Researcher: The surface covered by this 78-residue minibinder belongs to a nucleoside 2-deoxyribosyltransferase from Candidatus Pacearchaeota. What does it look like?

The target sequence is MKQPWIFKMDEKIFIGQAVTGCDFEKIKKESLEIINLLKEKGYHPYCTLCEADSFQSKTKKEKFKHAFNLIDKNDVFLAIVRNENKSEGMLIEIGYSLAKNKRIILMINKNVKNTYLPEMFDETIQFKDSEDLIDKIKELRLKW

The starting binder is SKSIAELEREIARLEREIDRLAKEYDRAREEKKKHPVGSPKWLELTAQVKRVQKELNKLMDRWEEAVEELEEAKARAQ

Predicted starting complex, target first:
Amino acid sequence: MKQPWIFKMDEKIFIGQAVTGCDFEKIKKESLEIINLLKEKGYHPYCTLCEADSFQSKTKKEKFKHAFNLIDKNDVFLAIVRNENKSEGMLIEIGYSLAKNKRIILMINKNVKNTYLPEMFDETIQFKDSEDLIDKIKELRLKW
Amino acid sequence: SKSIAELEREIARLEREIDRLAKEYDRAREEKKKHPVGSPKWLELTAQVKRVQKELNKLMDRWEEAVEELEEAKARAQ
């Protein structure tokens, strides 16, 4: 029995997220958990928050150039929006991903209300807290 | 509870429907590329992609349940 979508769980995922107004160490720990869960599902996730220290010391221009190159090489842009602070960096990356016709998926806290972002995404997934975000990642499907 | 044969038939039906919707998803995504981001047609196709994805997830949920049920049924038959 040959099921094309059963054996094609190898999508490359760029994770974009705002850290403004968040506990950075908590977000980094959560991001590492998300990375591990996505890898367990067979995906190839990438998150700049989990990069080596040499990346974290780059200028803003260098970080954007690096991010754009990675978005170009990835199949999916996964945005995580935890609060009303939708950093300039994340919005620029979303705009780039839209222009490059990437599959874009929004995971957004249900309490975030002042945004038109959901209209621009191929899939929108709401979550209520960190535990629910993790549950939603466990259920995420990127290939059919 | 359903028999092994019944579960196998249901799984086959689900797989055919999932394949059909996956092709619709891909076609809609390819058509989106032909329109300016944010244009009325682009937004319409994005809504279509969202609807198809929602139905795909529903079918995949049932498929996973049916596969688990089939594995359990086969184990009981040993």

Modeller: The binder's two helices cover a nonpolar patch at target L98 and M120, a charged middle at R103, D122 and E123, and a region around W5, R141 and W144. All structures and outcomes here come from computation, with nothing measured experimentally. Each mutant is made from, and compared with, the template, meaning the best binder so far.

Researcher: Binder R29, in the first helix, salt-bridges to target D122, lies against R103 and hydrogen-bonds to the N101 backbone. Is the binder improved by R29Q?

Modeller: It appears not; predicted binding worsens sharply. No reliable pose emerges. Glutamine may be too small to cover this patch, and it has no charge to compensate.

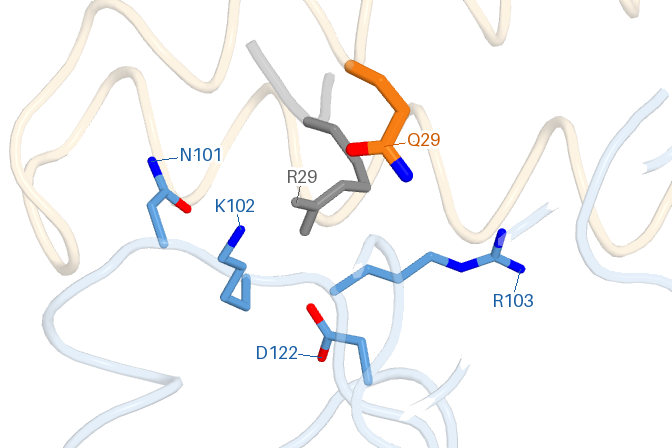
R29Q near target N101, R103 and D122, with the old side chain gray, the new one orange and target residues blue. Each close-up shows one of several predicted models, with close polar atoms joined by dashes; the text goes by what most predictions agree on, which may be fewer bonds.

Researcher: In the second helix, V49 rests on target D122 and D61 salt-bridges to target R141. Should V49Y+D61E be considered a downgrade?

Modeller: Yes, a large predicted downgrade, with no dependable placement. Tyrosine could crowd D122, or the longer acid could misalign the bridge; the pairing hides which matters.

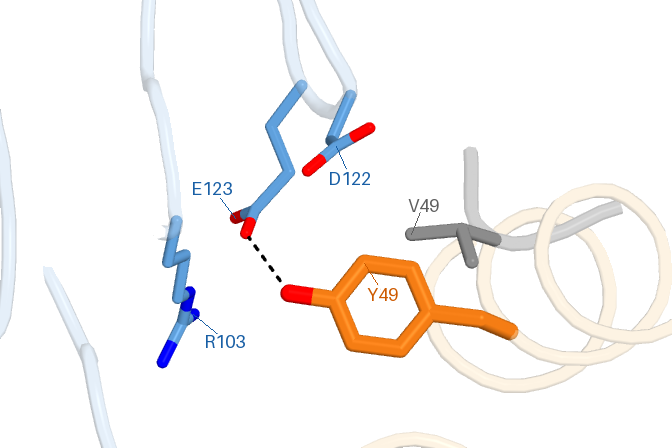
V49Y beside target R103, D122 and E123.

Researcher: K32, in the first helix, forms a salt bridge with target D122. Is binding lost with K32V?

Modeller: Yes, predicted binding declines steeply, and the pose becomes uncertain. Short, neutral valine cannot pair with a carboxylate, which suggests that lysine's reach and charge matter.

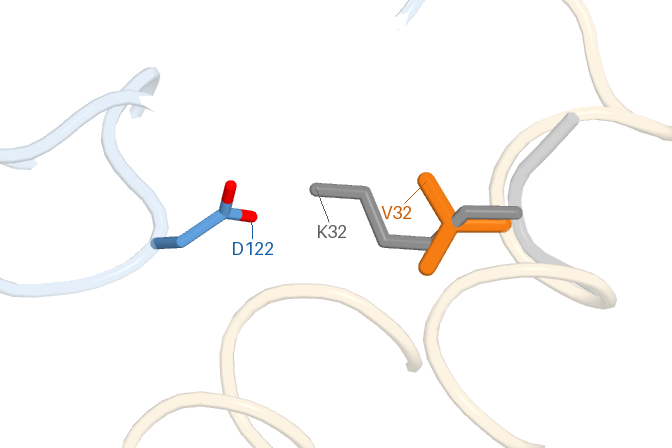
K32V near target D122, laid onto the earlier design's pose.

Researcher: L43, in the second helix, only grazes target E119. Does L43G improve the binder?

Modeller: It appears not; modelled binding worsens, with no convincing pose. So faint a contact hardly explains that. Glycine's flexibility may loosen the helix instead.

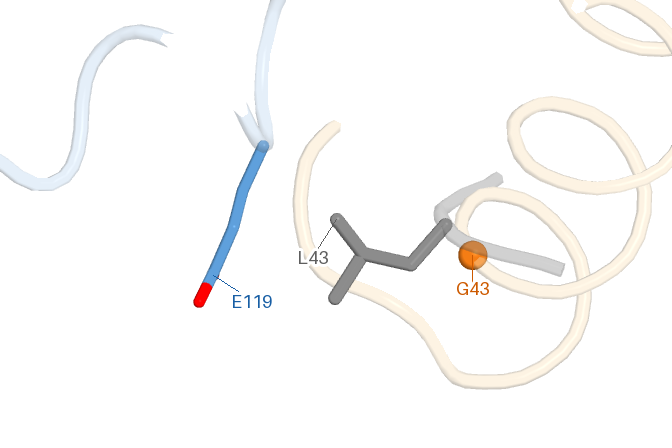
L43G near target E119, laid onto the earlier design's pose.

Researcher: Further along that helix, Q53 hydrogen-bonds to target R103 and E123. Both it and L56 lean on target W144. Is Q53K+L56R a downgrade?

Modeller: Yes, a predicted downgrade, and the binder's position is unresolved. Added positive charge near target R103 may be unwelcome, though either mutation could be responsible.

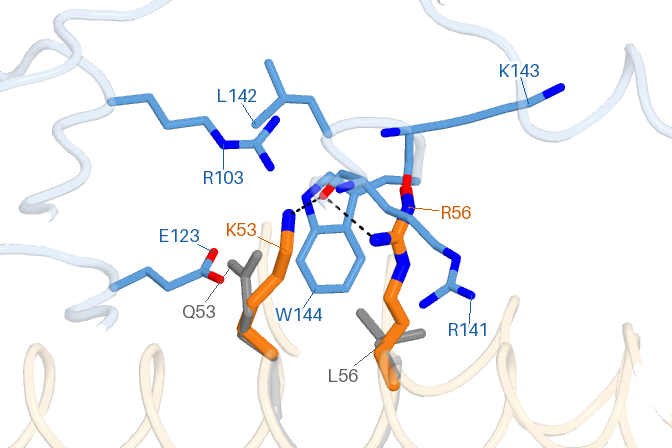
Q53K+L56R among target R103, E123, R141 and W144.

Researcher: W63, late in the second helix, packs against target W5 and I6, while K32 pairs with target D122. Is binding lost with K32H+W63Y?

Modeller: Yes, it falls heavily in the prediction, leaving no trustworthy pose. Histidine is mostly neutral, so the bridge probably goes, as with K32V. Tyrosine's smaller ring may add to the loss.

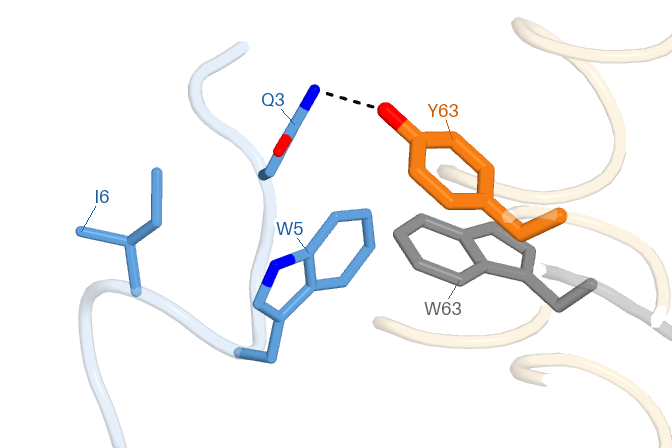
W63Y beside target Q3, W5 and I6.

Researcher: Y25, in the first helix, packs against and hydrogen-bonds to target R103. One turn on, R29 contacts target N101, R103 and D122. Is the binder improved by Y25R+R29F?

Modeller: It appears so: predicted binding strengthens, and this becomes the template. F29 lies against target K102, R103 and D122, while R25 hydrogen-bonds to the target's W144 backbone despite the like charge of R103 nearby. Binder N57 gains a hydrogen bond to target E123, though Q53 leaves target W144. Broad ring packing may make up for the lost salt bridge, but neither mutation earns credit alone.

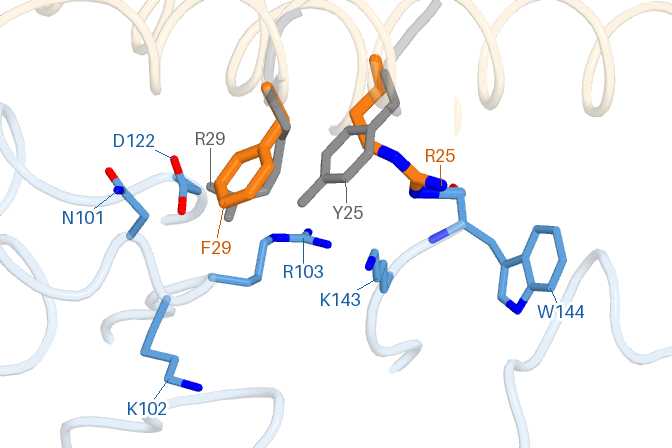
Y25R+R29F around target K102, R103, D122 and W144.

Researcher: D26, in the first helix, has no steady target contact, and V37, in the loop, touches target L98. Would D26N+V37Y be a downgrade?

Modeller: Yes, a downgrade in the prediction. Y37 reaches target L98 and M120, and N26 brushes target W144, but the pose shifts, taking binder W63 off target I6. Perhaps the larger ring gains local contact at the expense of the overall fit.

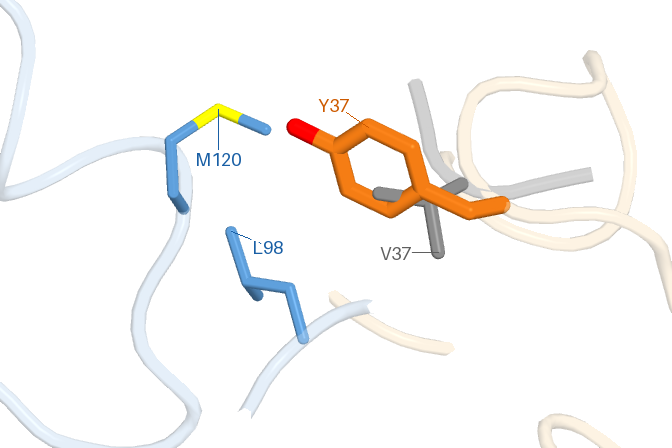
V37Y beside target L98 and M120.

Researcher: N57, in the second helix, now hydrogen-bonds to target E123, while D26 has no regular partner. Is binding lost with D26W+N57Y?

Modeller: Yes, predicted binding drops sharply, and no credible pose remains. Either bulky ring might obstruct the fit, and tyrosine is unlikely to reproduce asparagine's short-reach hydrogen bond.

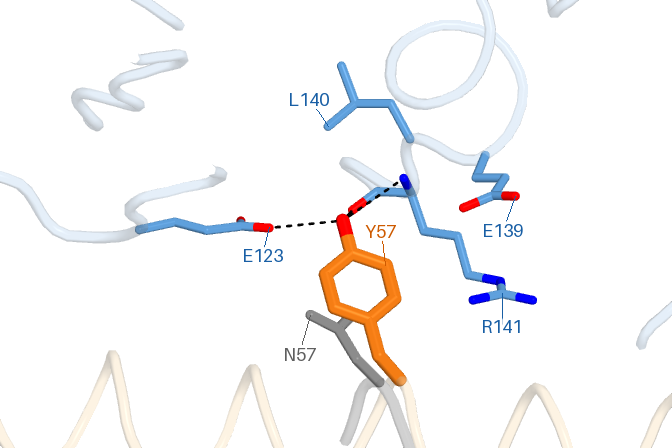
N57Y near target E123, L140 and R141.

Researcher: R25 bonds to the target's W144 backbone, and E64, late in the second helix, salt-bridges to target R141. Does R25I+E64F improve things?

Modeller: It appears not; computed binding is much worse. I25 makes no lasting contact, and F64 packs against target F7 and R141. That packing apparently cannot replace the polar interactions given up.

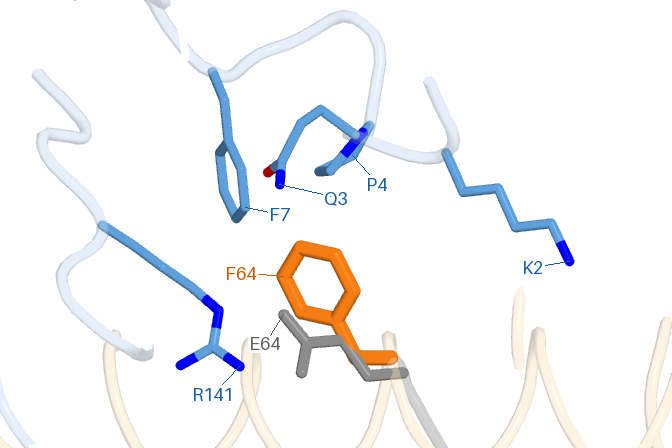
E64F near target F7 and R141.

Researcher: E15, in the first helix, rests against target W5. Should E15D count as a downgrade?

Modeller: No, a predicted upgrade, and it joins the template. D15 has no steady contact in this model. Binder F29 gains target W144 and binder M60 gains target W5, while binder A22 leaves W144. The shorter acid may let the helices settle better, but its own contacts don't explain the gain.

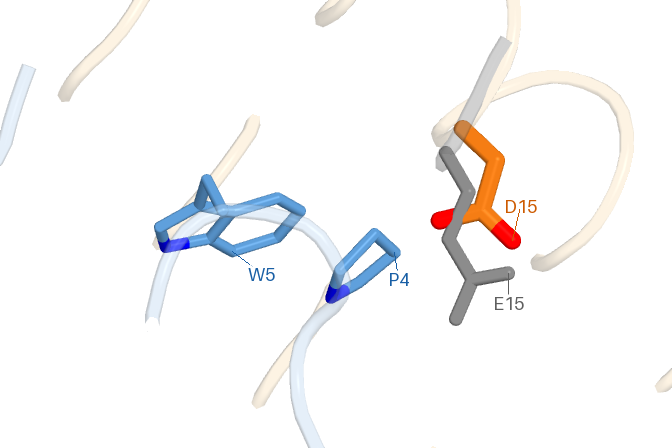
E15D beside target P4 and W5.

Researcher: F29 now packs against target R103, D122 and W144. Is binding lost with F29Y?

Modeller: Yes, predicted binding declines greatly. Y29 keeps that packing and even hydrogen-bonds to the target backbone at N101 and R103, so the contacts don't explain it. The hydroxyl might cost more to strip of water than those bonds repay.

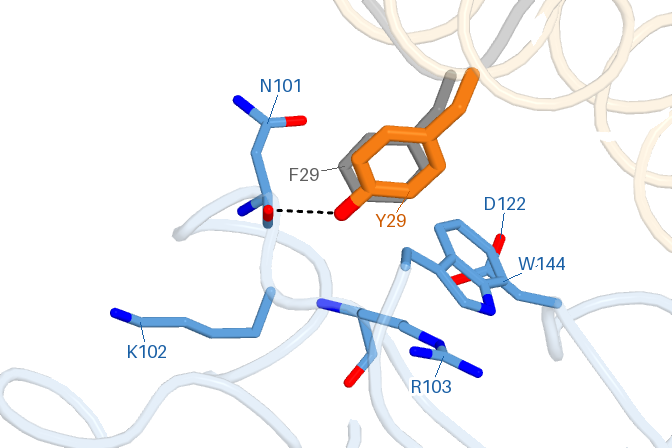
F29Y among target N101, R103, D122 and W144.

Researcher: In the second helix, K50 hydrogen-bonds to target T124 and the backbone of P118 and F121. M60 packs against target W5 and R141. Is the binder improved by K50Q+M60Q?

Modeller: It appears so; modelled binding improves, and both mutations enter the template. Q50 gives up T124 but keeps the backbone bonds and rests on target D122. Q60 retains methionine's partners, and binder E64 gains a hydrogen bond to target W5. Neutral amides may suit these partly polar sites, though their contributions aren't separable.

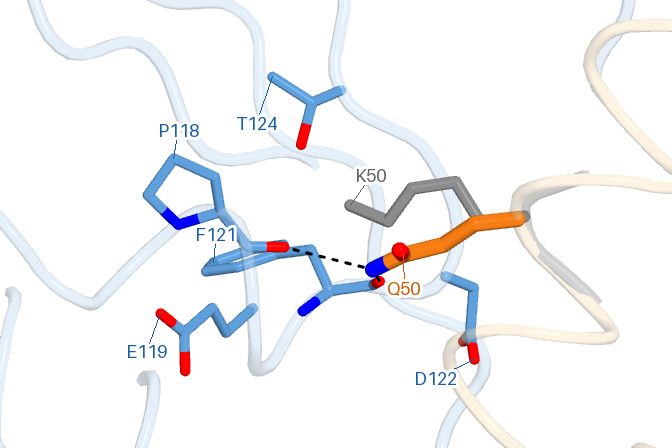
K50Q near target P118, F121, D122 and T124.

Researcher: With Q50 holding the target backbone at P118 and F121 and touching D122, is Q50I a downgrade?

Modeller: Yes, a severe predicted downgrade, without a secure pose. Isoleucine's side chain cannot hydrogen-bond, so it probably leaves those backbone groups unsatisfied.

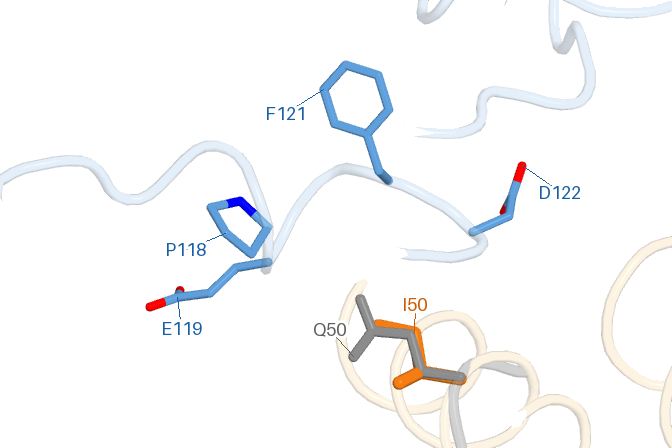
Q50I beside target P118, F121 and D122.

Researcher: W63 now covers target M1, Q3, W5 and I6, and Q50 has those same backbone bonds. Is binding lost with Q50R+W63H?

Modeller: Yes, predicted binding declines. R50 extends the backbone bonding to target E119, but H63 finds no steady partner. The template's hydrogen bonds from binder D15 to target Q3 and binder E64 to target W5 also disappear. Losing the large ring is a plausible cause, though arginine may contribute.

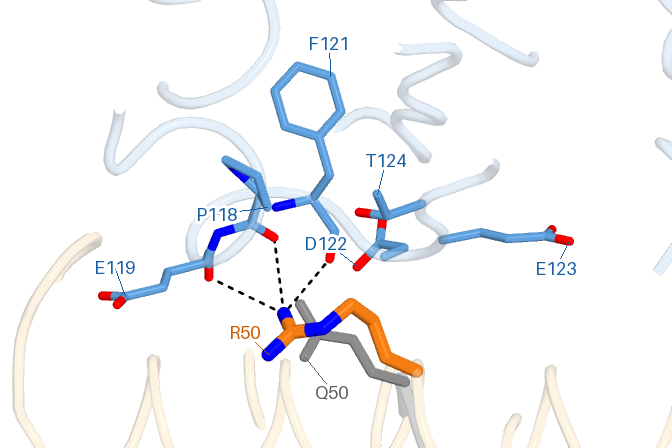
Q50R near target P118, E119, F121 and D122.

Researcher: V49 sits against target D122, and Q60 against target W5 and R141. Does V49E+Q60E improve the binder?

Modeller: It appears not; predicted binding is far weaker, with no settled pose. E49 would put an acid beside D122, and E60 would add another near binder D61 and E64. Repulsion at either site is plausible.

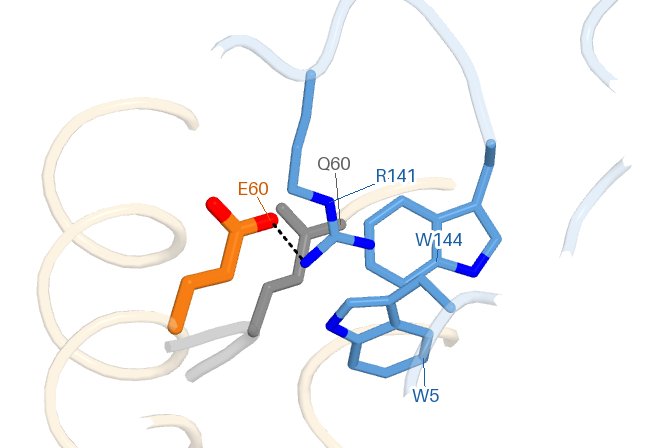
Q60E among target W5, R141 and W144.

Researcher: In this template, R25 lies against target W144, while Q60 touches target W5 and R141. Is R25Y+Q60F a downgrade?

Modeller: Yes, a modelled downgrade. Y25 hydrogen-bonds to target R103, and both new rings touch target W144. Meanwhile binder F29 loses W144 and binder W63 loses target I6, so the added rings may displace useful packing.

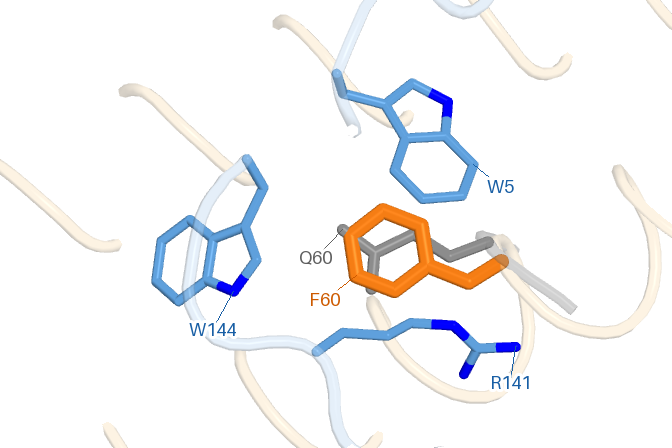
Q60F among target W5, R141 and W144.

Researcher: Q53 rests on target E123. E64 salt-bridges to target R141, hydrogen-bonds to W5 and touches I6. Is binding lost with Q53L+E64Q?

Modeller: Yes, a large loss is predicted, and the placement is unreliable. Leucine puts a nonpolar group beside an acid, and glutamine removes the charge facing R141. Either could account for it.

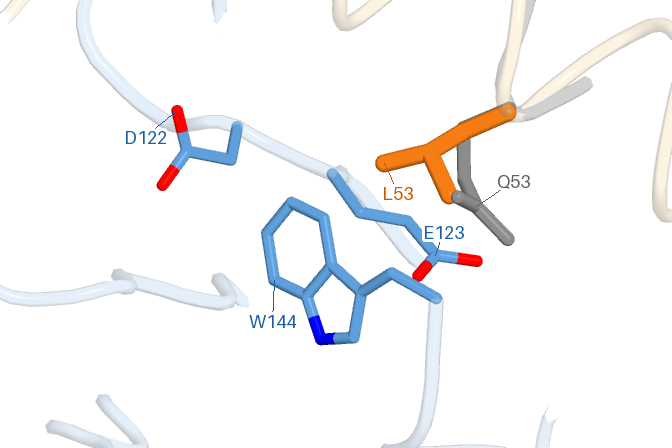
Q53L near target D122, E123 and W144.

Researcher: D61 salt-bridges to target R141, and Q50 bonds to the target backbone at P118 and F121. Is the binder improved by Q50R+D61N?

Modeller: It appears not; predicted binding worsens. R50 again reaches target E119, while N61 keeps a hydrogen bond to R141 without the charge pairing. Binder D15 and E64 again lose their bonds to target Q3 and W5. That recurrence casts suspicion on arginine, but Q50R never appears alone.

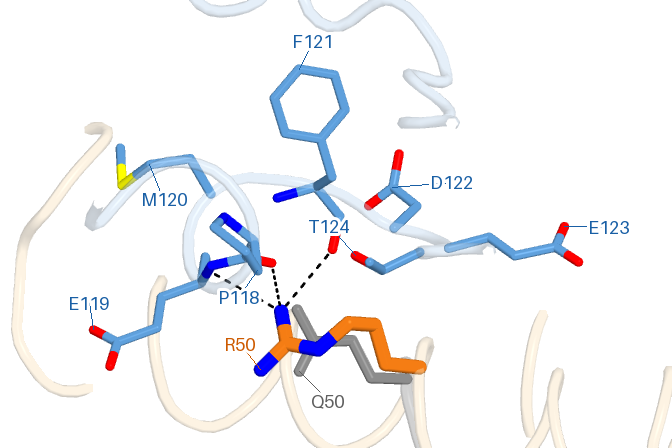
Q50R near target P118, E119, F121 and D122.

Researcher: Which design comes out best overall?

Modeller: The one carrying E15D+Y25R+R29F+K50Q+M60Q. It has a confidently modelled interface and is predicted to bind far better than the starting binder.

Its sequence is SKSIAELEREIARLDREIDRLAKERDRAFEEKKKHPVGSPKWLELTAQVQRVQKELNKLQDRWEEAVEELEEAKARAQ

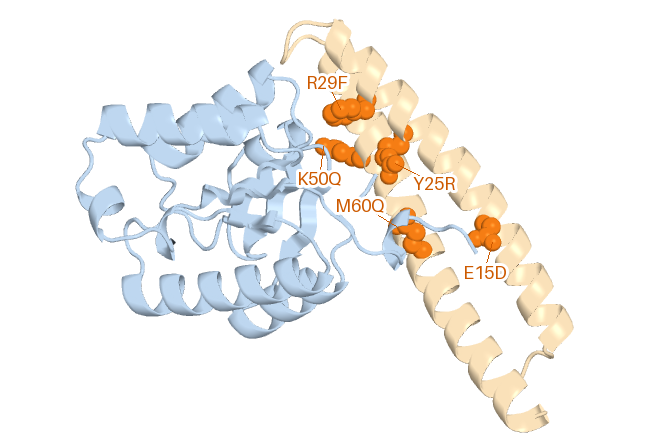
The final complex, with the target pale blue, the binder pale orange and side chains that differ from the start as orange spheres.

Researcher: What does this target want from a binder?

Modeller: In the charged middle, the predictions favor lysine at binder position 32 to pair with target D122, a compact valine at 49, and glutamine at 50 to hydrogen-bond to the P118 and F121 backbone. They favor phenylalanine at 29, across target R103, D122 and W144, accompanied by arginine at 25. Neutral amides at 53 and 57 face target E123.

At one end, the favored design keeps binder V37 and W42 on the target's nonpolar L98 patch. At the other, it has tryptophan at 63 over the target's N-terminal residues, glutamine at 60, acids at 61 and 64 for target R141, and the shorter acid at 15. Several of these preferences rest on paired mutations and are less certain.

The predictions most clearly disfavor glutamine or tyrosine at 29, valine at 32, glycine at 43 and isoleucine at 50. They also advise against counting on extra contacts: added rings and hydrogen bonds often accompany weaker modelled binding, so a side chain should suit its partners without disturbing the fit elsewhere.